Scientist: The target is a DUF4326 domain-containing protein from Actinomycetes: MTLIRPRRITRQRTRGWRKPAAAVIVDRTSRWGNPFTVAAALAASEDQARALCREQYRRWITEAVPGQPDVLGSGRRTFDRRWVRAHLHELRGRVLCCPCPAGSPCHADVLGELADLCA

The starting binder is a nanobody, numbered sequentially along its chain: DVQLQESGGGSVQAGGSLTLSCTASGLDTYNYAFGWYRQAPGKERELIATIINEPGTFYKDSVQGRFIITRDNTGDNTKSTVTLQMNRLKPEDTAVYYCNTVNMPSGTKTWGQGTRVTVSS

Predicted starting complex, target first:
């Protein structure tokens, strides 16, 4: 039986918490972040908002919608889908760390899926 | 600036259908979520349907299967028409219906003025 490891972990904000060395931060503090914010999503619940943001991220990163810019600003940061696509291979087999609760929709799911498709 | 214009409200008997329309201009083409909200007399405004782009839709349980939200982009993608097809209407669907849009990266929201729907028994 193969041991099942979590593909992602929840980033804690508690004092003294440290990211495991092997995990990659994919929240909005890094280039891997999602420019589409949960606070801006039109949803009846936070998990619906997260699902909408995840799907908007998927379409943006895969270039499924014509005419979207390669670089999006959100808050004080910018996010470049070309950089993400060029570096996806770096995420193969890595644990992805984000603030989303375990089991909730997250763009980290998209990053993991795409990274695992890389040869 | 984003501007919204709603239309299509009116009166209909229970079991009937109405189509609401929301025309948006001043968009950054694909970065907006659109929602239809409604507010019945004496109740809080509630979100009933959301659309971002093609399969990114959501419906509140009370309208699932009866209402259909669609979005059509025109021109150089700075304009959209968002439509709510409302079928098998019930008296409890009586409300003022509002179109809303949110720029998803910035969080900036824009509301329409509302269009009244009355469903009589």
């Amino acid at each position: 039986m193969t041991l099942i490891r979590p593909r992602r972990i929840t980033r804690q904000r508690t004092r003294g918490w440290r990211k495991p060395a092997a995990a990659v931060i994919v929240d909005r503090t890094s280039r891997w972040g999602n420019p589409f914010t949960v606070a801006a999503a039109l949803a009846a619940s936070e998990d619906q908002a997260r699902a909408l943001c995840r799907e908007q991220y998927r379409r943006w990163i895969t270039e499924a919608v014509p005419g979207q810019p390669d670089v999006l600003g959100s808050g004080r940061r910018t996010f470049d889908r070309r950089w993400v696509r060029a570096h996806l291979h770096e995420l193969r087999g890595r644990v992805l760390c984000c603030p989303c609760p375990a089991g909730s929709p997250c763009h980290a799911d998209v990053l993991g899926e795409l990274a695992d498709l890389c040869a | 600036d984003v501007q919204l214009q709603e239309s299509g409200g009116g009166s209909v008997q229970a079991g009937g259908s109405l189509t609401l329309s929301c025309t948006a201009s001043g968009l950054d083409t694909y970065n907006y979520a659109f929602g239809w909200y409604r507010q019945a007399p004496g109740k809080e405004r509630e979100l009933i349907a959301t659309i971002i782009n093609e399969p990114g839709t959501f419906y509140k349980d009370s309208v699932q299967g009866r209402f259909i939200i669609t979005r059509d982009n025109t021109g150089d993608n700075t304009k959209s028409t968002v439509t709510l097809q409302m079928n098998r209407l019930k008296p409890e669907d009586t409300a003022v219906y509002y179109c809303n849009t949110v720029n998803m990266p910035s969080g900036t929201k824009t509301w329409g003025q509302g269009t009244r729907v009355t469903v009589s028994s």

All structures and binding outcomes here are computed rather than measured.

What does the binder mutation G107A do in the first round?

Colleague: The modelled interface is about as good as before, so the starting design stays. In CDR3, the glycine only grazes the target's A40, and alanine only grazes its T37.

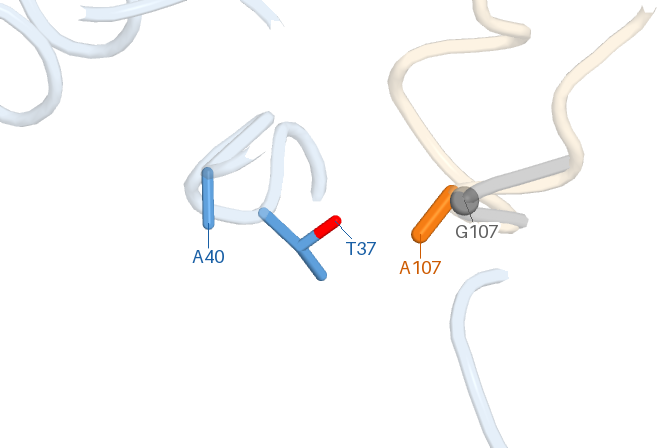
G107A beside target T37 and A40, with the old residue in gray, the new one in orange and the target's residues in blue. In every panel, a dashed line is a polar contact in that particular model; a bond that most other predictions lack is treated as absent in the text.

Scientist: What about V102S, also in CDR3?

Colleague: The modelled interface improves, making this the best design so far. Valine rests against the target's A40 and L42. Serine keeps the L42 contact and hydrogen-bonds to the backbone of A40, while the binder's K109 gains a bond to the backbone of target A39. A small hydroxyl side chain probably suits this spot because the target's backbone is within reach.

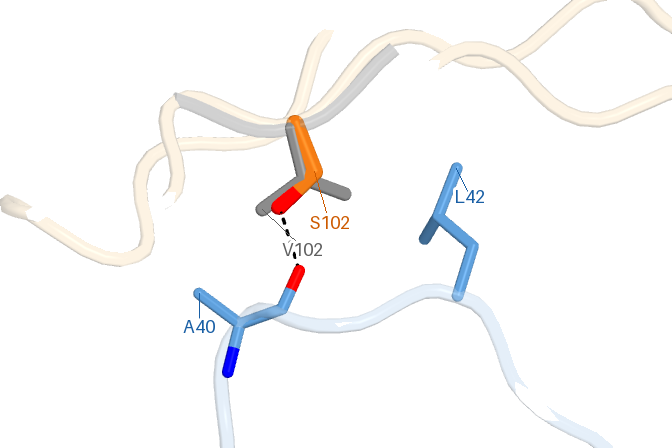
V102S with target A40 and L42.

Scientist: With S102 in place, how does I52F fare?

Colleague: It makes no real difference to the modelled interface, and isoleucine stays. This CDR2 side chain trades contact with the target's L52 for contact with its Q56, apparently an even exchange.

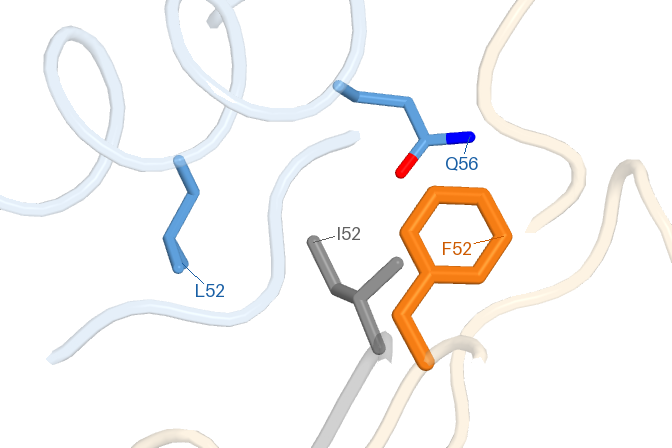
I52F with target L52 and Q56.

Scientist: And A33I in CDR1?

Colleague: The modelled interface improves greatly, so I33 joins S102 in the best design so far. Alanine reaches only the target's L42, whereas isoleucine spans its L42 and L52, probably filling hydrophobic space between them. Elsewhere, the binder's framework residue N77 gains a hydrogen bond to the backbone of target P66. Binder Y30 loses its own bond there and its contact with target V65, and binder K109 lets go of target A39.

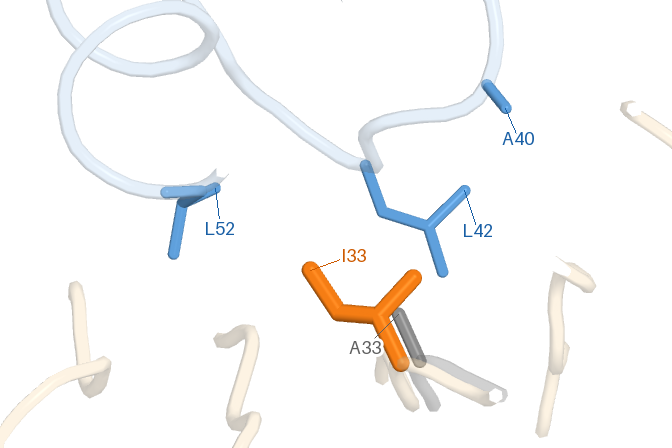
A33I with target A40, L42 and L52.

Scientist: What happens with N31L in the same loop?

Colleague: The modelled interface deteriorates, and the mutation is dropped. Asparagine lightly brushes the target's F36, Q56, Q68 and L72, while leucine settles against F36 and L72. However, binder Y30 shifts from target P69 to V65, and binder N77 loses its bond to target P66. The new packing may come at the expense of the neighbours' fit.

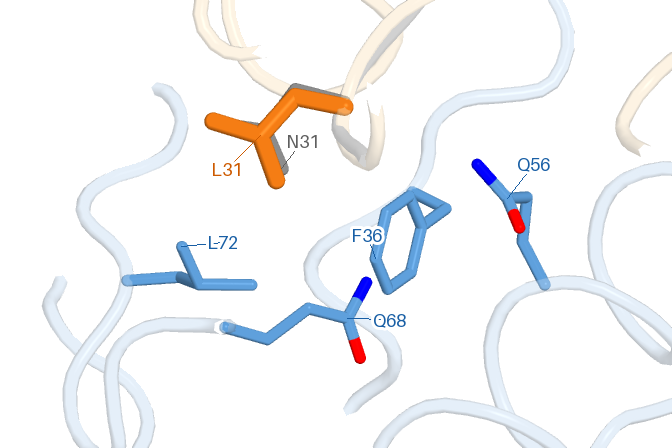
N31L with target F36, Q56, Q68 and L72.

Scientist: How about Y30Q together with N31M?

Colleague: With this pair the modelled interface deteriorates, so neither is kept. Methionine lies against the target's F36, W60, Q68 and L72, but glutamine makes only glancing contacts where tyrosine leans on target Q68 and P69. The binder's T50 and N77 also lose their hydrogen bonds to the target backbone. The cost cannot be assigned to either mutation alone.

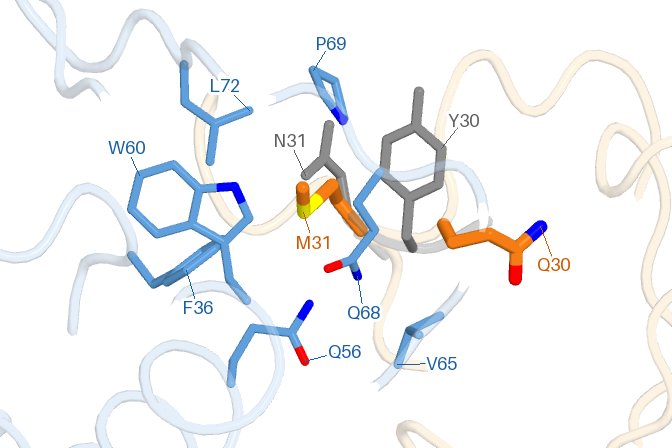
Y30Q and N31M with target F36, Q56, W60, V65, Q68, P69 and L72.

Scientist: What does Y32G do?

Colleague: The modelled interface deteriorates sharply, and tyrosine stays. This CDR1 residue hardly reaches the target's Q56, and glycine has no lasting contact at all. Yet the binder's M104 loses its hydrogen bonding to target T37 and its packing against A41. The tyrosine may support the binding loops from within, a job that flexible glycine would do poorly.

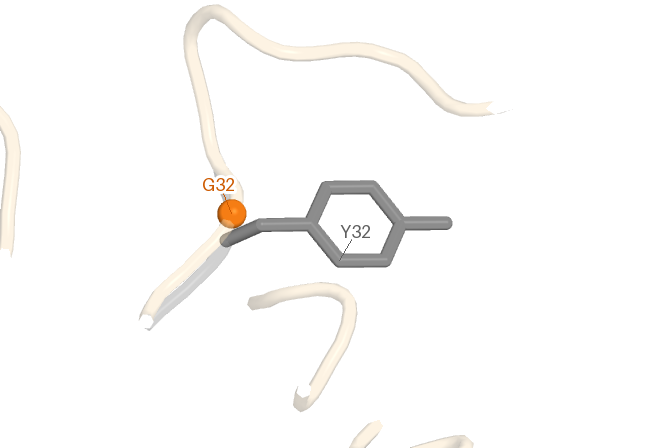
Y32G, with no target residue close enough to be drawn.

Scientist: And a round combining F34W and T101V?

Colleague: There is a large deterioration in the modelled interface, so both are discarded. In CDR1, either ring only skims the target's L42, and in CDR3 valine loses threonine's faint contact with it. The binder's T50 and N77 lose their bonds to the target backbone, although its E54 and K109 gain hydrogen bonds. The direct contacts don't explain so large an effect.

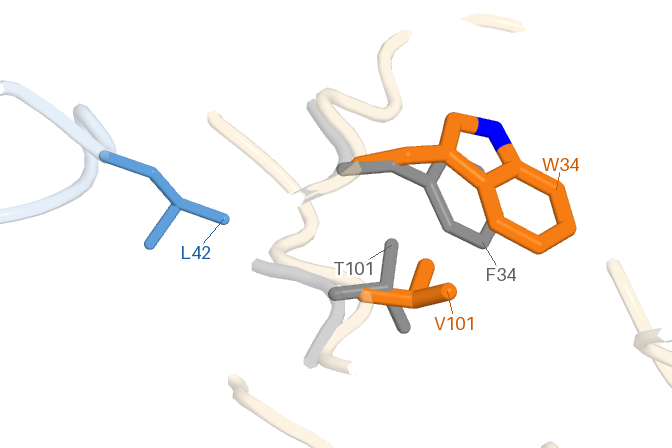
F34W and T101V with target L42.

Scientist: What comes of N31I?

Colleague: The modelled interface deteriorates, and asparagine remains. Isoleucine turns a light touch on the target's L72 into packing, but the bond from binder N77 to target P66 disappears. That bond is lost in every variant with a hydrophobic residue at binder position 31, which suggests that such residues disturb the local fit.

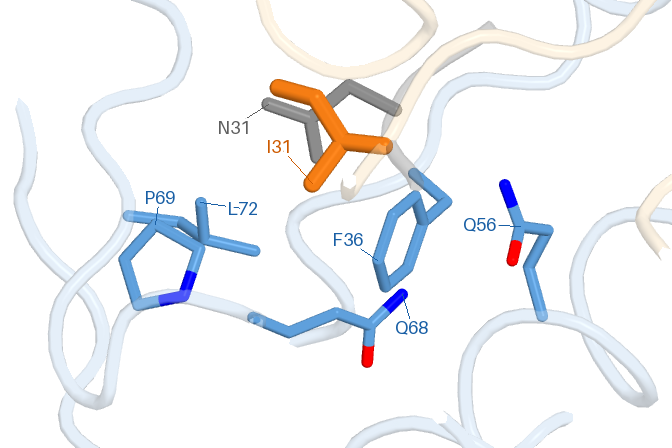
N31I with target F36, Q56, Q68, P69 and L72.

Scientist: What about N53S and F58I, both in CDR2?

Colleague: Together they improve the modelled interface and become part of the best design so far. Serine largely gives up asparagine's contact with the target's R59, while isoleucine covers target Q48 and L52 just as phenylalanine does. The binder's P105 also gains packing against target S74. Smaller side chains may let the binder seat more comfortably, but neither mutation can be credited separately.

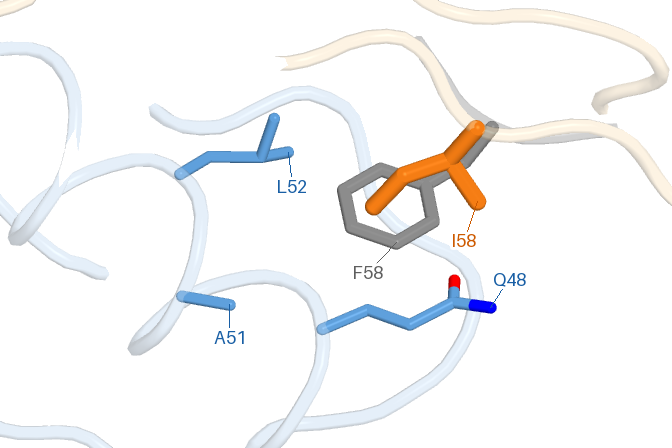
F58I with target Q48, A51 and L52.

Scientist: From that design, how does P105W turn out?

Colleague: The modelled interface deteriorates badly, so proline is retained. In CDR3, it sits against the target's F36 and S74, and its backbone hydrogen-bonds to S74. Tryptophan lies on target P69 and L72 instead, and the bond between the backbones of binder M104 and target T37 is lost. Proline's compact, rigid ring probably keeps this stretch aligned.

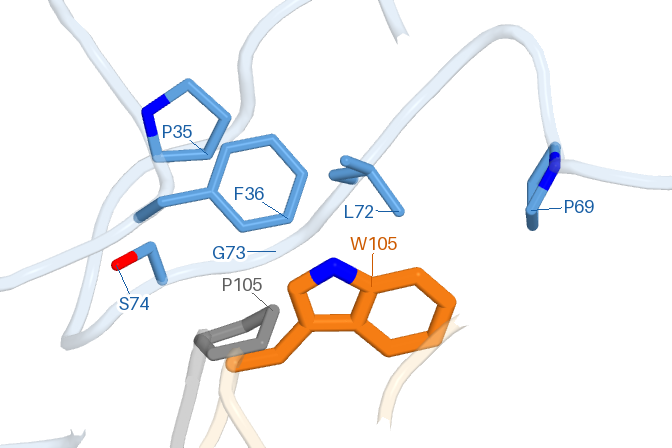
P105W with target P35, F36, P69, L72, G73 and S74.

Scientist: And I52L?

Colleague: The modelled interface holds roughly level, so the best design so far is unchanged. Isoleucine now touches the target's L52, E55, Q56 and R59 along a helix, and leucine keeps E55 and Q56. The backbone of binder Y30 gains a hydrogen bond to target Q56, perhaps compensating. Given the phenylalanine result too, this position seems to tolerate different hydrophobic shapes.

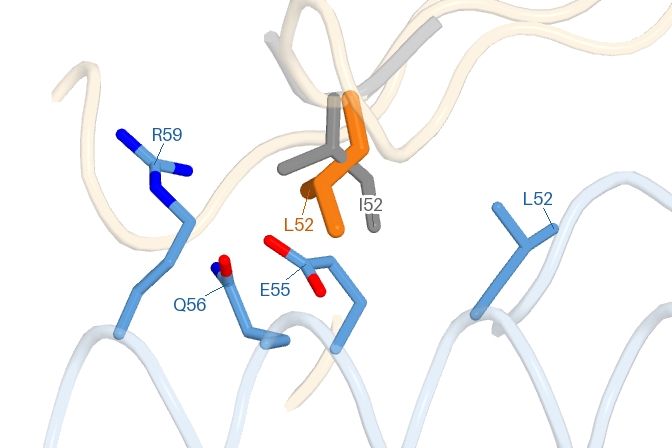
Binder mutation I52L with target L52, E55, Q56 and R59.

Scientist: What is the effect of I33Y?

Colleague: The modelled interface deteriorates by a wide margin, and isoleucine stays. Tyrosine keeps the contacts with target L42 and L52 and adds A40, A41 and Q56. But the backbone pairing of binder M104 with target T37 breaks, as does the bond from binder N77 to target P66. The site seems to have room for more than alanine but less than tyrosine.

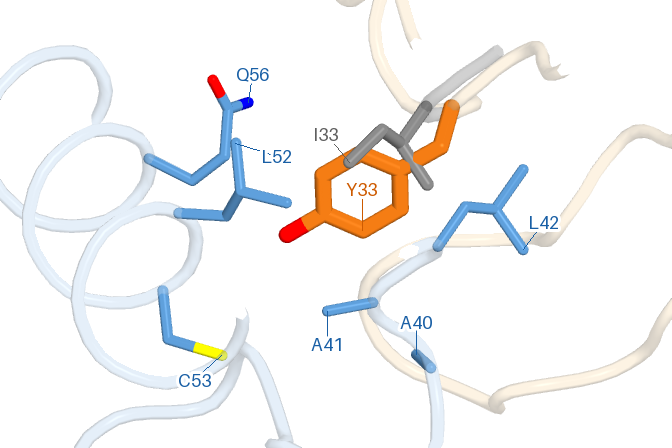
I33Y with target A40, A41, L42, L52, C53 and Q56.

Scientist: How do N100M and M104F do together in CDR3?

Colleague: They cause a steep deterioration in the modelled interface and are not carried forward. The new methionine presses on the target's L42, which asparagine scarcely meets. Phenylalanine keeps M104's contacts with target F36, A41, C53 and Q56 and adds A40 and L52, but its backbone no longer hydrogen-bonds to T37. The ring may displace the loop, though N100M could also contribute.

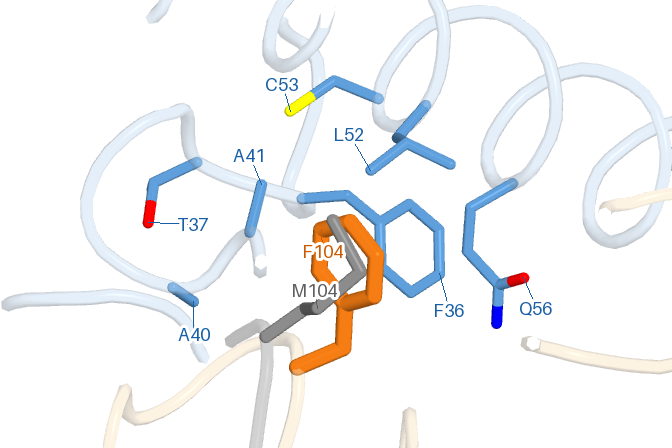
M104F with target F36, T37, A40, A41, L52, C53 and Q56.

Scientist: What does G56A change?

Colleague: The modelled interface comes out much the same, so glycine stays. It sits in CDR2, just brushing the target's L52 and E55. Alanine makes firmer contact with E55, to no evident benefit.

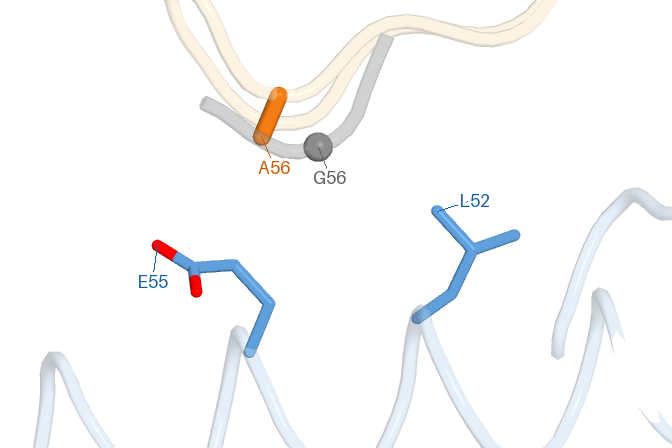
G56A with target L52 and E55.

Scientist: And F34T?

Colleague: In this round the modelled interface deteriorates, and phenylalanine is kept. Neither residue does more than graze the target's L42. Binder N31 gains a hydrogen bond to target Q68, while binder P105 loses its packing against target S74. These contacts offer no clear explanation, though the phenylalanine may support the nanobody's own core.

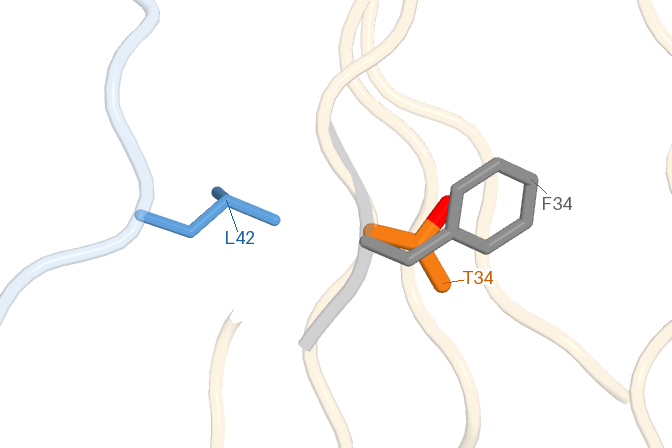
F34T with target L42.

Scientist: Which design is best overall?

Colleague: The one carrying A33I, N53S, F58I and V102S. Its modelled interface is greatly improved over the start and is predicted with confidence: DVQLQESGGGSVQAGGSLTLSCTASGLDTYNYIFGWYRQAPGKERELIATIISEPGTIYKDSVQGRFIITRDNTGDNTKSTVTLQMNRLKPEDTAVYYCNTSNMPSGTKTWGQGTRVTVSS

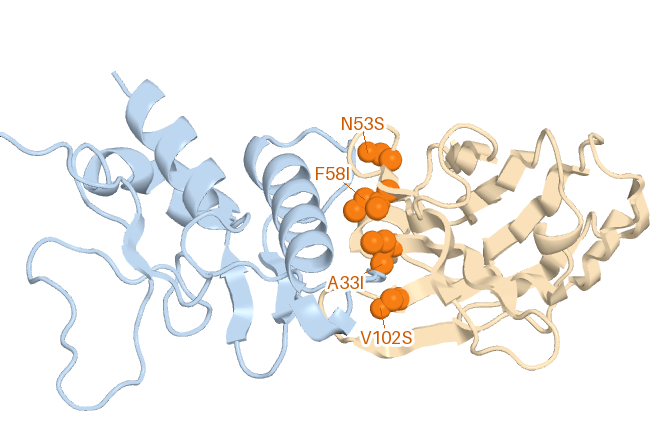
The whole final complex, with the target in pale blue, the binder in pale orange and the side chains that differ from the start as orange spheres.

Scientist: So what does this target want from a binder?

Colleague: The predictions favor medium-sized hydrophobic side chains around the target's L42 and L52. Binder I33 bridges them, while binder I52 and I58 lie along the adjoining helix, with some freedom of shape at binder position 52. Small polar side chains suit places where the target's backbone is accessible: binder S102, T50 and N77 bond to target A40, L42 and P66, respectively. Binder M104 and P105 cover target F36 and use their backbones to bond to T37 and S74, while binder Y30 rests on target Q68 and P69.

The predictions disfavor aromatic bulk at binder positions 33 and 105, and possibly 104, as well as hydrophobic replacements for N31. They also favor keeping the binder's Y32 and F34, although these hardly meet the target. Above all, they argue against extra packing that comes at the cost of hydrogen bonds to the target's backbone.